Mutating a nanobody against a Vibrio DUF1845 protein

A tyrosine stands on one helix of the target, a DUF1845 domain-containing protein from Vibrio, with acidic residues further along and a loop nearby. Our starting nanobody rests against it. All structures and outcomes here are computational predictions, plausible but not measured or verified by experiment.

Target: MIEVSRVLELLLKGTHICQWAHPKAHKTITDEQQKIKMALSFHDLRLYQTERSGTYYVVYKNINSATGASIRKQQTEIHTALRPIVALIALISETTHSDSVITAGSEFSATRFSDHVTNSASATEKLNTICKHPSVKRKKNLSTISDKSRLVIDFMVRHGLIVLAHTEREIYQVTGRIDYIYATLNFLDERIDIVSQADSEQQQQGLF

Starting nanobody: EVQLVESGGGLVQAGGSLRLSCVASGIKRISLLMAWYRQPPGNERDWVATILLDSTNYADSVKGRFTVSRDNAKNTLYLQMNSLEPEDTATYYCWDFFRGIWGQGTLVTVSS

Predicted complex (target, then binder):
Amino acid sequence: MIEVSRVLELLLKGTHICQWAHPKAHKTITDEQQKIKMALSFHDLRLYQTERSGTYYVVYKNINSATGASIRKQQTEIHTALRPIVALIALISETTHSDSVITAGSEFSATRFSDHVTNSASATEKLNTICKHPSVKRKKNLSTISDKSRLVIDFMVRHGLIVLAHTEREIYQVTGRIDYIYATLNFLDERIDIVSQADSEQQQQGLF
Amino acid sequence: EVQLVESGGGLVQAGGSLRLSCVASGIKRISLLMAWYRQPPGNERDWVATILLDSTNYADSVKGRFTVSRDNAKNTLYLQMNSLEPEDTATYYCWDFFRGIWGQGTLVTVSS
């Protein structure tokens, strides 16, 4: 069982709590939602739950809040890495059979991913481009597809986008953080297209 | 009301080409994440192609033959279908992921 105080620590660090990445914390929030919401209100924070996966994360009421600093830092890191994240989502989706869109709870095999890249010149070029992005690349150059595949999987784990679901088979599950990625993309699209229209709501605070 | 309307379907001989259109109305522009699906007669709906930002993905059965694209100024999603095979016979649907809406479909029949 996960204590409410531990859940609050995760939320205040900007963690996106979903049933795949943090199942015990997710259950605690669901069972103690009013207690969590009240505690967050004392920090000028609000609990947000995504519609698609039921993933919880906090948004700040005031963008200058000192308690929001860790949240803003994490959101900035995701926004800086947005292009390689989207390219990786698209590349992983090439390994799925009947599901066109990667969503929270989607699974993929690291082995099938590496095999796909090895057997496709287009996928190899996409992987090479992703690995050159400053948010992704390591200090030393990587020469094999196997090393590059490991690099991008580790990158996705580091950003909380996937978790290892089956160690021996190297099967990963996509976390509920992907809802934030998609919401960020949708928000940017709407903001670019808006012609003197009022904001629809600042549901994705990290975009400001 | 937001609606997606597909058009461009019809009867075509094997080896032929068709271009499907999906026009959105009631919205400022189609979502950054759009897809094409198809439902062969008597079967479940199968994924065909996805466009996310500038990235496109295709089912293995259509790679190299089909191309998805969009024109944001016209609120239109396209599917260019070349080298059509009888197995491509289906009702084709467009899908707006962020809005969770489907078009009503356009029938494509590929004869041998």

Numbering is sequential along each chain, not by an antibody scheme. Mutations are always in the nanobody, and each step is compared with the baseline, the best design so far.

Problem: In CDR2, L53 packs against target V86 and S55 grazes A90. What does L53E+S55D do?

Solution: The design is less likely to bind, by the model, and is dropped. No reliable pose emerges, though two acids plausibly suit this nonpolar patch poorly.

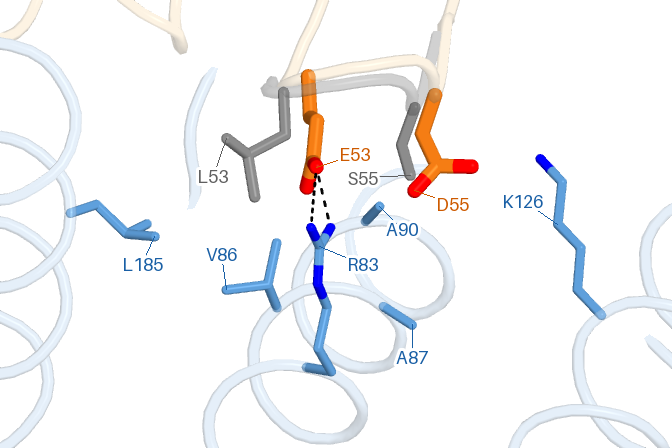
L53E+S55D near target V86 and A90, with old side chains gray, new ones orange and target residues blue. Throughout, dashed lines are the polar contacts of just the one model drawn; only those that persist from model to model count as bonds in the text.

Problem: R29 in CDR1 touches target D189 and D193, forming a salt bridge with D189. How does R29K fare?

Solution: A predicted gain makes this the baseline. Lysine keeps the bridge, while nanobody W47 gains target S98 and D99. The slimmer side chain may let the nanobody settle better.

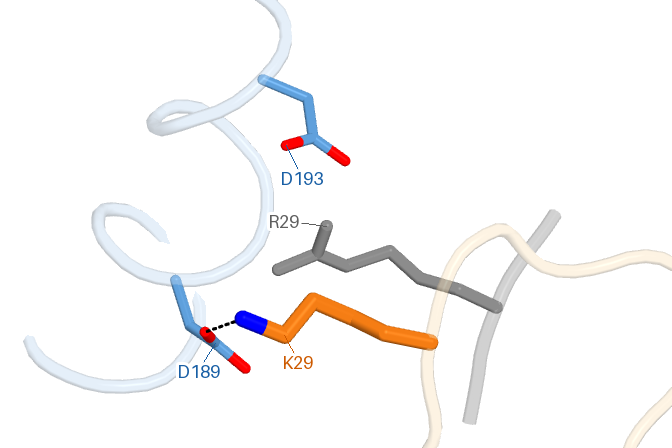
R29K beside target D189 and D193.

Problem: L32 in CDR1 lies against target L185 and D189. What follows from L32F?

Solution: It is predicted to strengthen binding and is kept. The ring contacts target Y182, L185 and N186, probably covering the helix better than leucine, although CDR2 loses some packing.

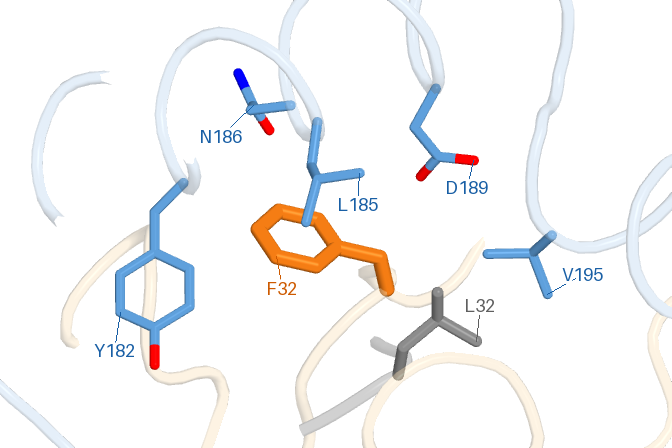
L32F with target Y182, L185, N186 and D189.

Problem: F97 in CDR3 touches target R52, V101, T103 and Y182, and its backbone hydrogen-bonds to R52. What about F97L?

Solution: The predicted effect is negative, so the baseline stands. Leucine retains only V101, apparently too little to replace the ring's contacts.

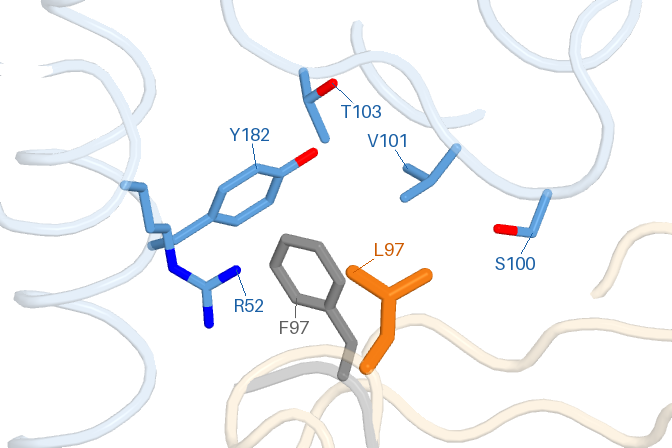
F97L among target R52, V101, T103 and Y182.

Problem: S31 in CDR1 brushes target D189, and N57 in CDR2 hydrogen-bonds to the backbone of target S93. What does S31Y+N57I bring?

Solution: The pair is predicted to be advantageous and is adopted. Tyrosine packs against target D189 and E190, and isoleucine against A90, S93 and E94. Either added surface could be responsible.

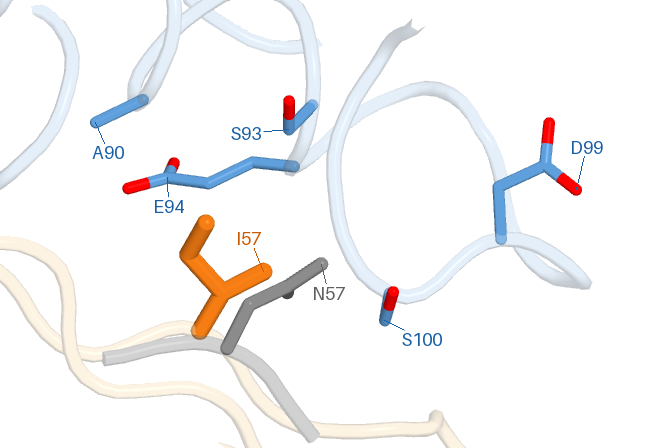
N57I beside target A90, S93 and E94.

Problem: Y31 covers target D189 and E190, while F97 keeps its contacts around target R52. How does Y31S+F97E compare?

Solution: Predicted binding is about unchanged, and the baseline stays. Serine only grazes D189. Glutamate keeps the backbone bond to R52 and hydrogen-bonds to target S100, perhaps offsetting lost packing.

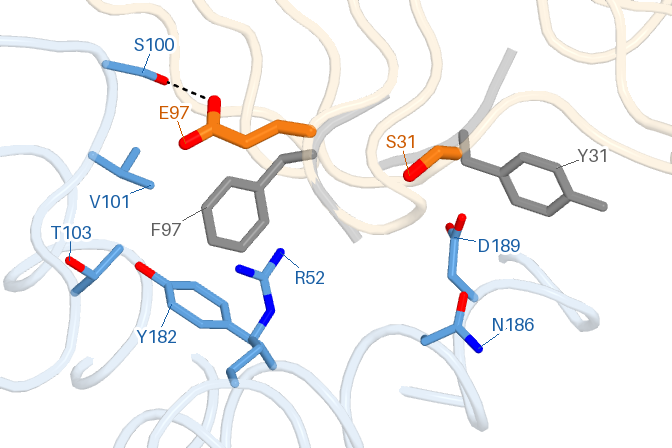
Y31S+F97E with target R52, S100 and D189.

Problem: K29 forms salt bridges with target D189 and D193, and R99 in CDR3 bonds with target N186 and E190. What happens with K29R+R99K?

Solution: This is a predicted loss and is discarded. R29 touches target I192 instead, and K99 scarcely reaches its partners. Charge is conserved, so side-chain length and shape probably matter.

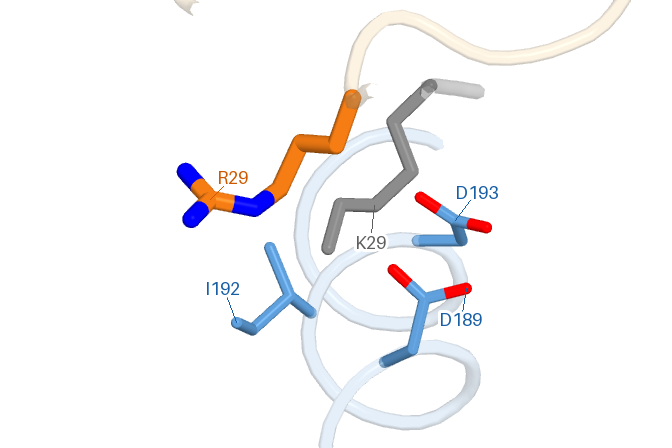
K29R near target D189, I192 and D193, with the old binder overlaid on the new pose.

Problem: T56 in CDR2 skims target E94. Does T56N matter?

Solution: It is predicted to be tolerated, without displacing the baseline. Asparagine merely skims target E94 and K126, suggesting a peripheral position.

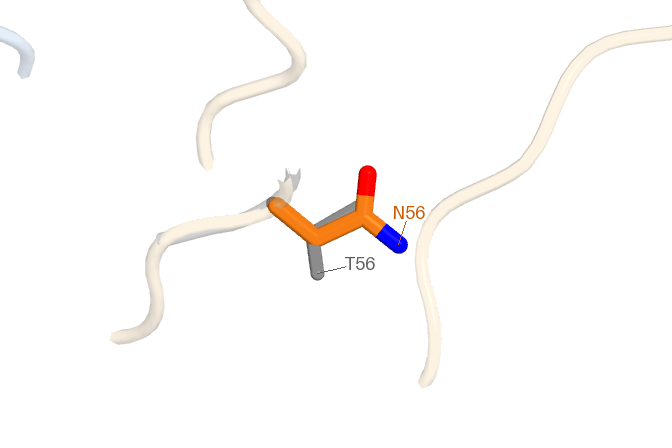
T56N, with no target residue close enough to draw.

Problem: F98 in CDR3 packs against target Y182, A183 and N186, and its backbone bonds to target R52. What does F98K do?

Solution: The model predicts weaker binding, so F98 stays. Lysine hydrogen-bonds to N186 and forms a salt bridge with target E190, apparently poor compensation for the ring's packing.

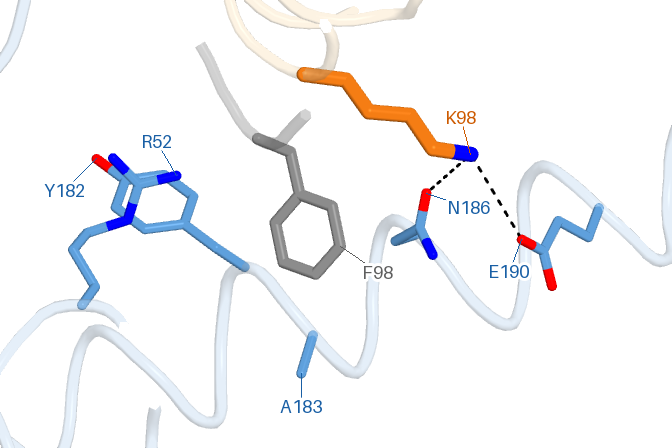
F98K with target Y182, A183, N186 and E190.

Problem: F97 still spans target R52, V101, T103 and Y182. How does F97M fare?

Solution: A large predicted loss rules it out. Methionine, like leucine, holds only V101, so being hydrophobic seems insufficient here. Nanobody Y31 and F32 also lose contacts with target D189.

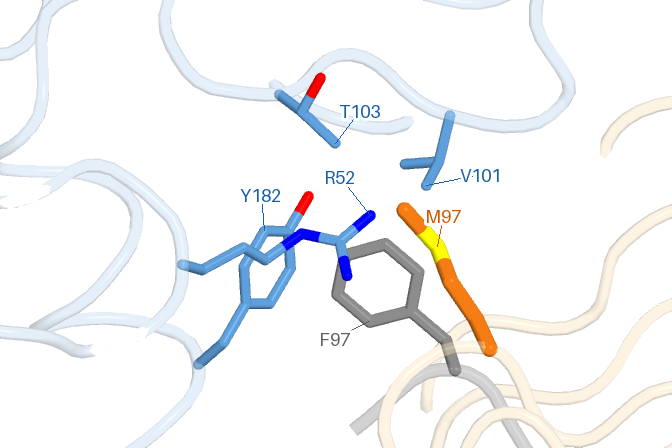
F97M among target R52, V101, T103 and Y182.

Problem: I30 in CDR1 makes glancing contact with target V195. What is the effect of I30L?

Solution: It is predicted to be severely damaging and is dropped. Leucine grazes target D189, and nanobody F32 and R99 lose hydrogen bonds. Such slight direct contact cannot explain the result; isoleucine may support the loop's shape.

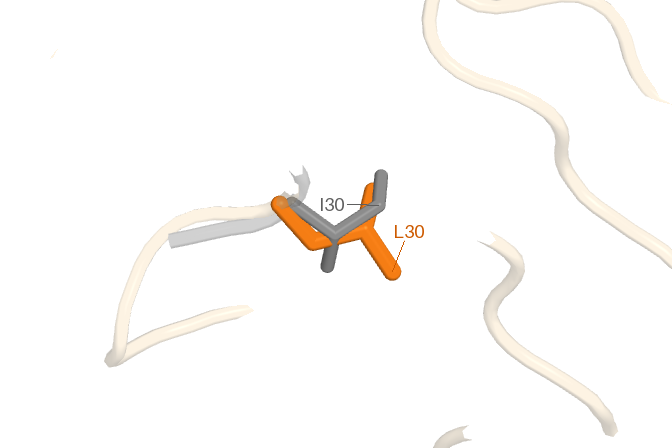
I30L, with no target residue near enough to show.

Problem: S55 brushes target A90, and F97 lies against target R52, V101, T103 and Y182. What comes of S55F+F97E?

Solution: The predicted effect is positive, giving a new baseline. F55 packs against target R83, V86, A87 and A90, while E97 hydrogen-bonds to target S100. The ring plausibly suits this largely nonpolar patch, but neither mutation is tested alone.

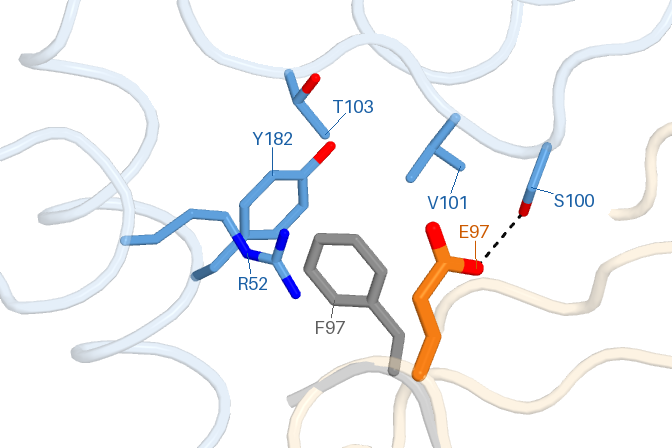
F97E with target R52, S100, V101 and Y182.

Problem: A35 in CDR1 has no steady contact with the target. What does A35H change?

Solution: Binding is predicted to weaken, so alanine remains. Histidine hardly touches target S100, yet nanobody T50 and E97 both lose their hydrogen bonds to it, which suggests crowding.

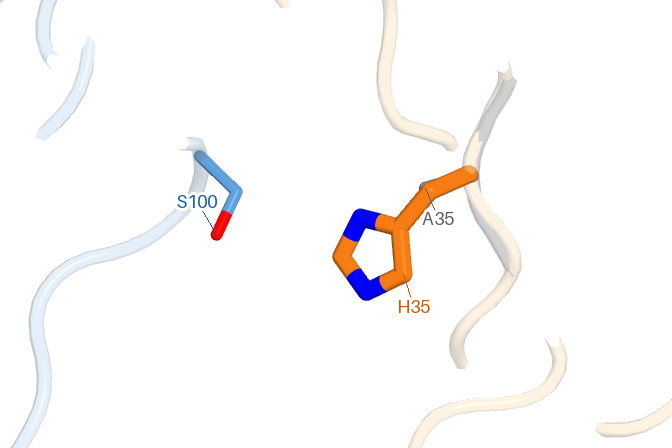
A35H near target S100.

Problem: D54 in CDR2 pairs with target R83 and sits near the like-charged D199, while F98 covers target Y182, A183 and N186. What about D54E+F98R?

Solution: By the model, this design is less likely to bind, and it is set aside. E54 keeps the salt bridge and touches target A198. R98 pairs with target E190 but leaves Y182 and A183, echoing F98K and making it the likelier cause.

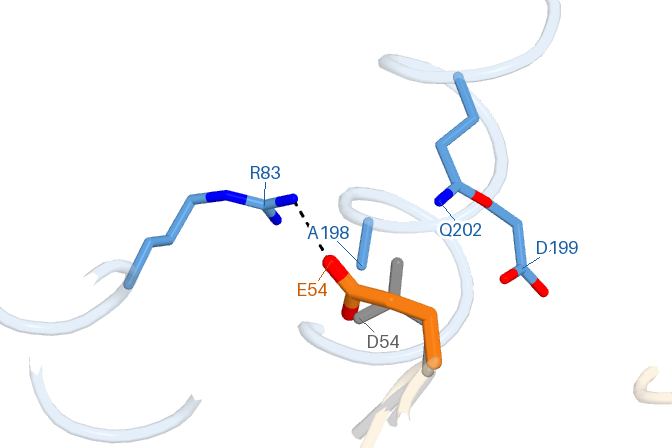
D54E with target R83, A198 and D199.

Problem: F32 packs against target Y182, L185, N186 and D189, and its backbone hydrogen-bonds to D189. How does F32M compare?

Solution: The result is a predicted loss, and F32 stays. Methionine holds only L185, so a flexible chain seems a poor substitute for the broad ring.

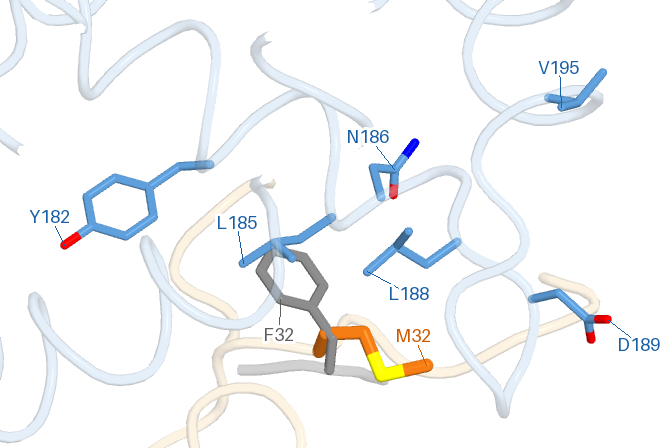
F32M with target Y182, L185, N186 and D189.

Problem: F32 and F98 both lie against target Y182 and N186. What does F32W+F98E do?

Solution: It is predicted to weaken binding sharply and is rejected. Tryptophan keeps the packing and hydrogen-bonds to N186, but loses the backbone bond to target D189. Glutamate only bonds to N186. Extra bulk, the missing ring at 98 or an acid near target E190 could each contribute.

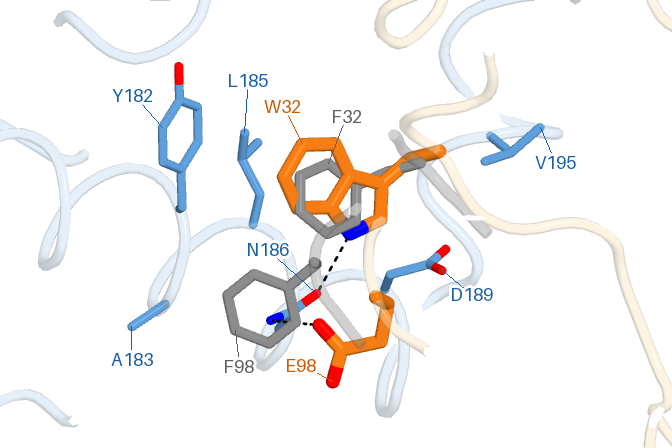
F32W+F98E with target Y182, A183, N186 and D189.

Problem: T56 lightly touches target E94 and K126. What follows from T56Y?

Solution: The predicted effect is neutral, leaving the baseline in place. Even tyrosine only brushes E94, again suggesting an edge position.

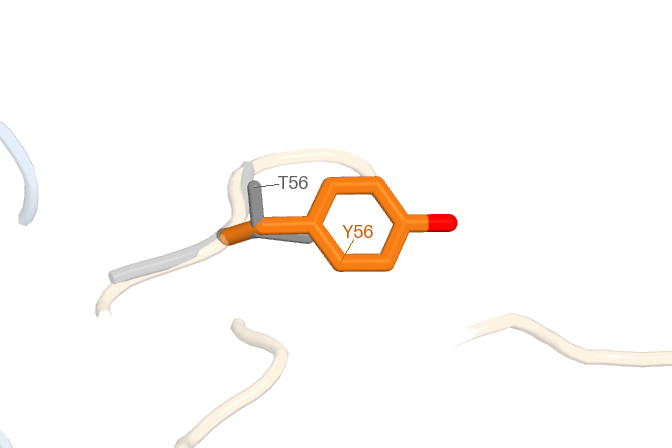
T56Y, with no target residue within drawing range.

Problem: Y31 rests on target E190, and F32 spans the target helix from Y182 to D189. How does Y31K+F32L fare?

Solution: The pair is predicted to be damaging and is not kept. Lysine bonds with target N186 and E190 and touches D189, but leucine retains only D189. Given L32F and F32M, losing phenylalanine probably contributes.

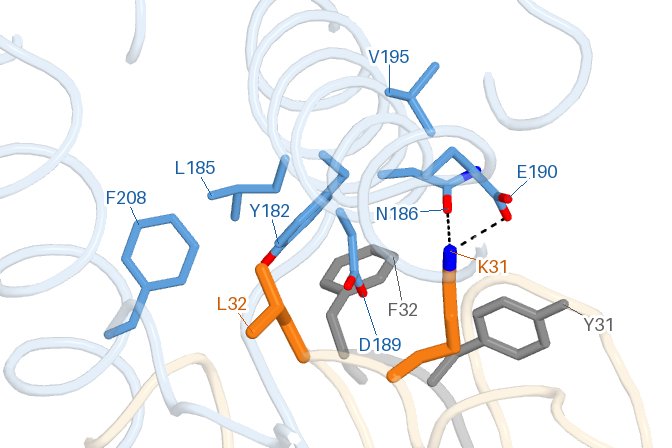
Y31K+F32L with target Y182, N186, D189 and E190.

The best design is the one produced by S55F+F97E. It carries R29K+S31Y+L32F+S55F+N57I+F97E, has a confidently modelled interface and is predicted to be far more likely to bind than the start.

Final nanobody: EVQLVESGGGLVQAGGSLRLSCVASGIKKIYFLMAWYRQPPGNERDWVATILLDFTIYADSVKGRFTVSRDNAKNTLYLQMNSLEPEDTATYYCWDEFRGIWGQGTLVTVSS

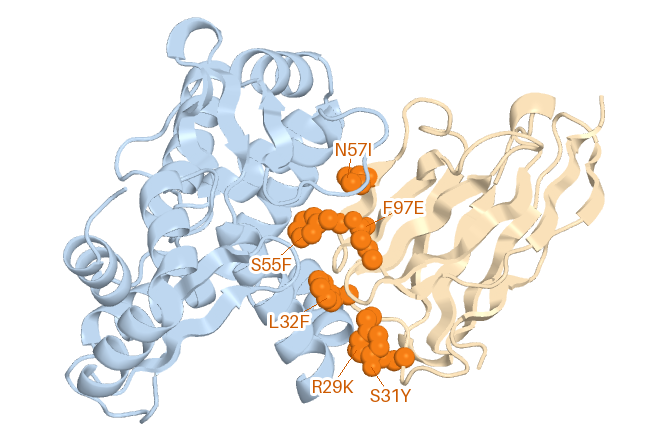
The final complex, with the target pale blue, the nanobody pale orange and the mutated side chains as orange spheres.

The predictions favor phenylalanine at nanobody positions 32 and 98, covering the target helix around Y182 and N186. Nearby, they favor K29 facing target D189 and D193, and R99 reaching target N186 and E190. On the target helix bearing V86 and A90, they favor hydrophobic L53, F55 and I57, with nanobody D54 pairing with target R83. Support for F55, I57 and Y31 comes only from paired mutations. Position 97 accommodates either phenylalanine's broad packing or glutamate's hydrogen bond to target S100, and position 56 seems permissive.

The predictions argue against charge at 98, acids together at 53 and 55, leucine or methionine at 32 or 97, histidine at 35 and even the conservative swap to leucine at 30.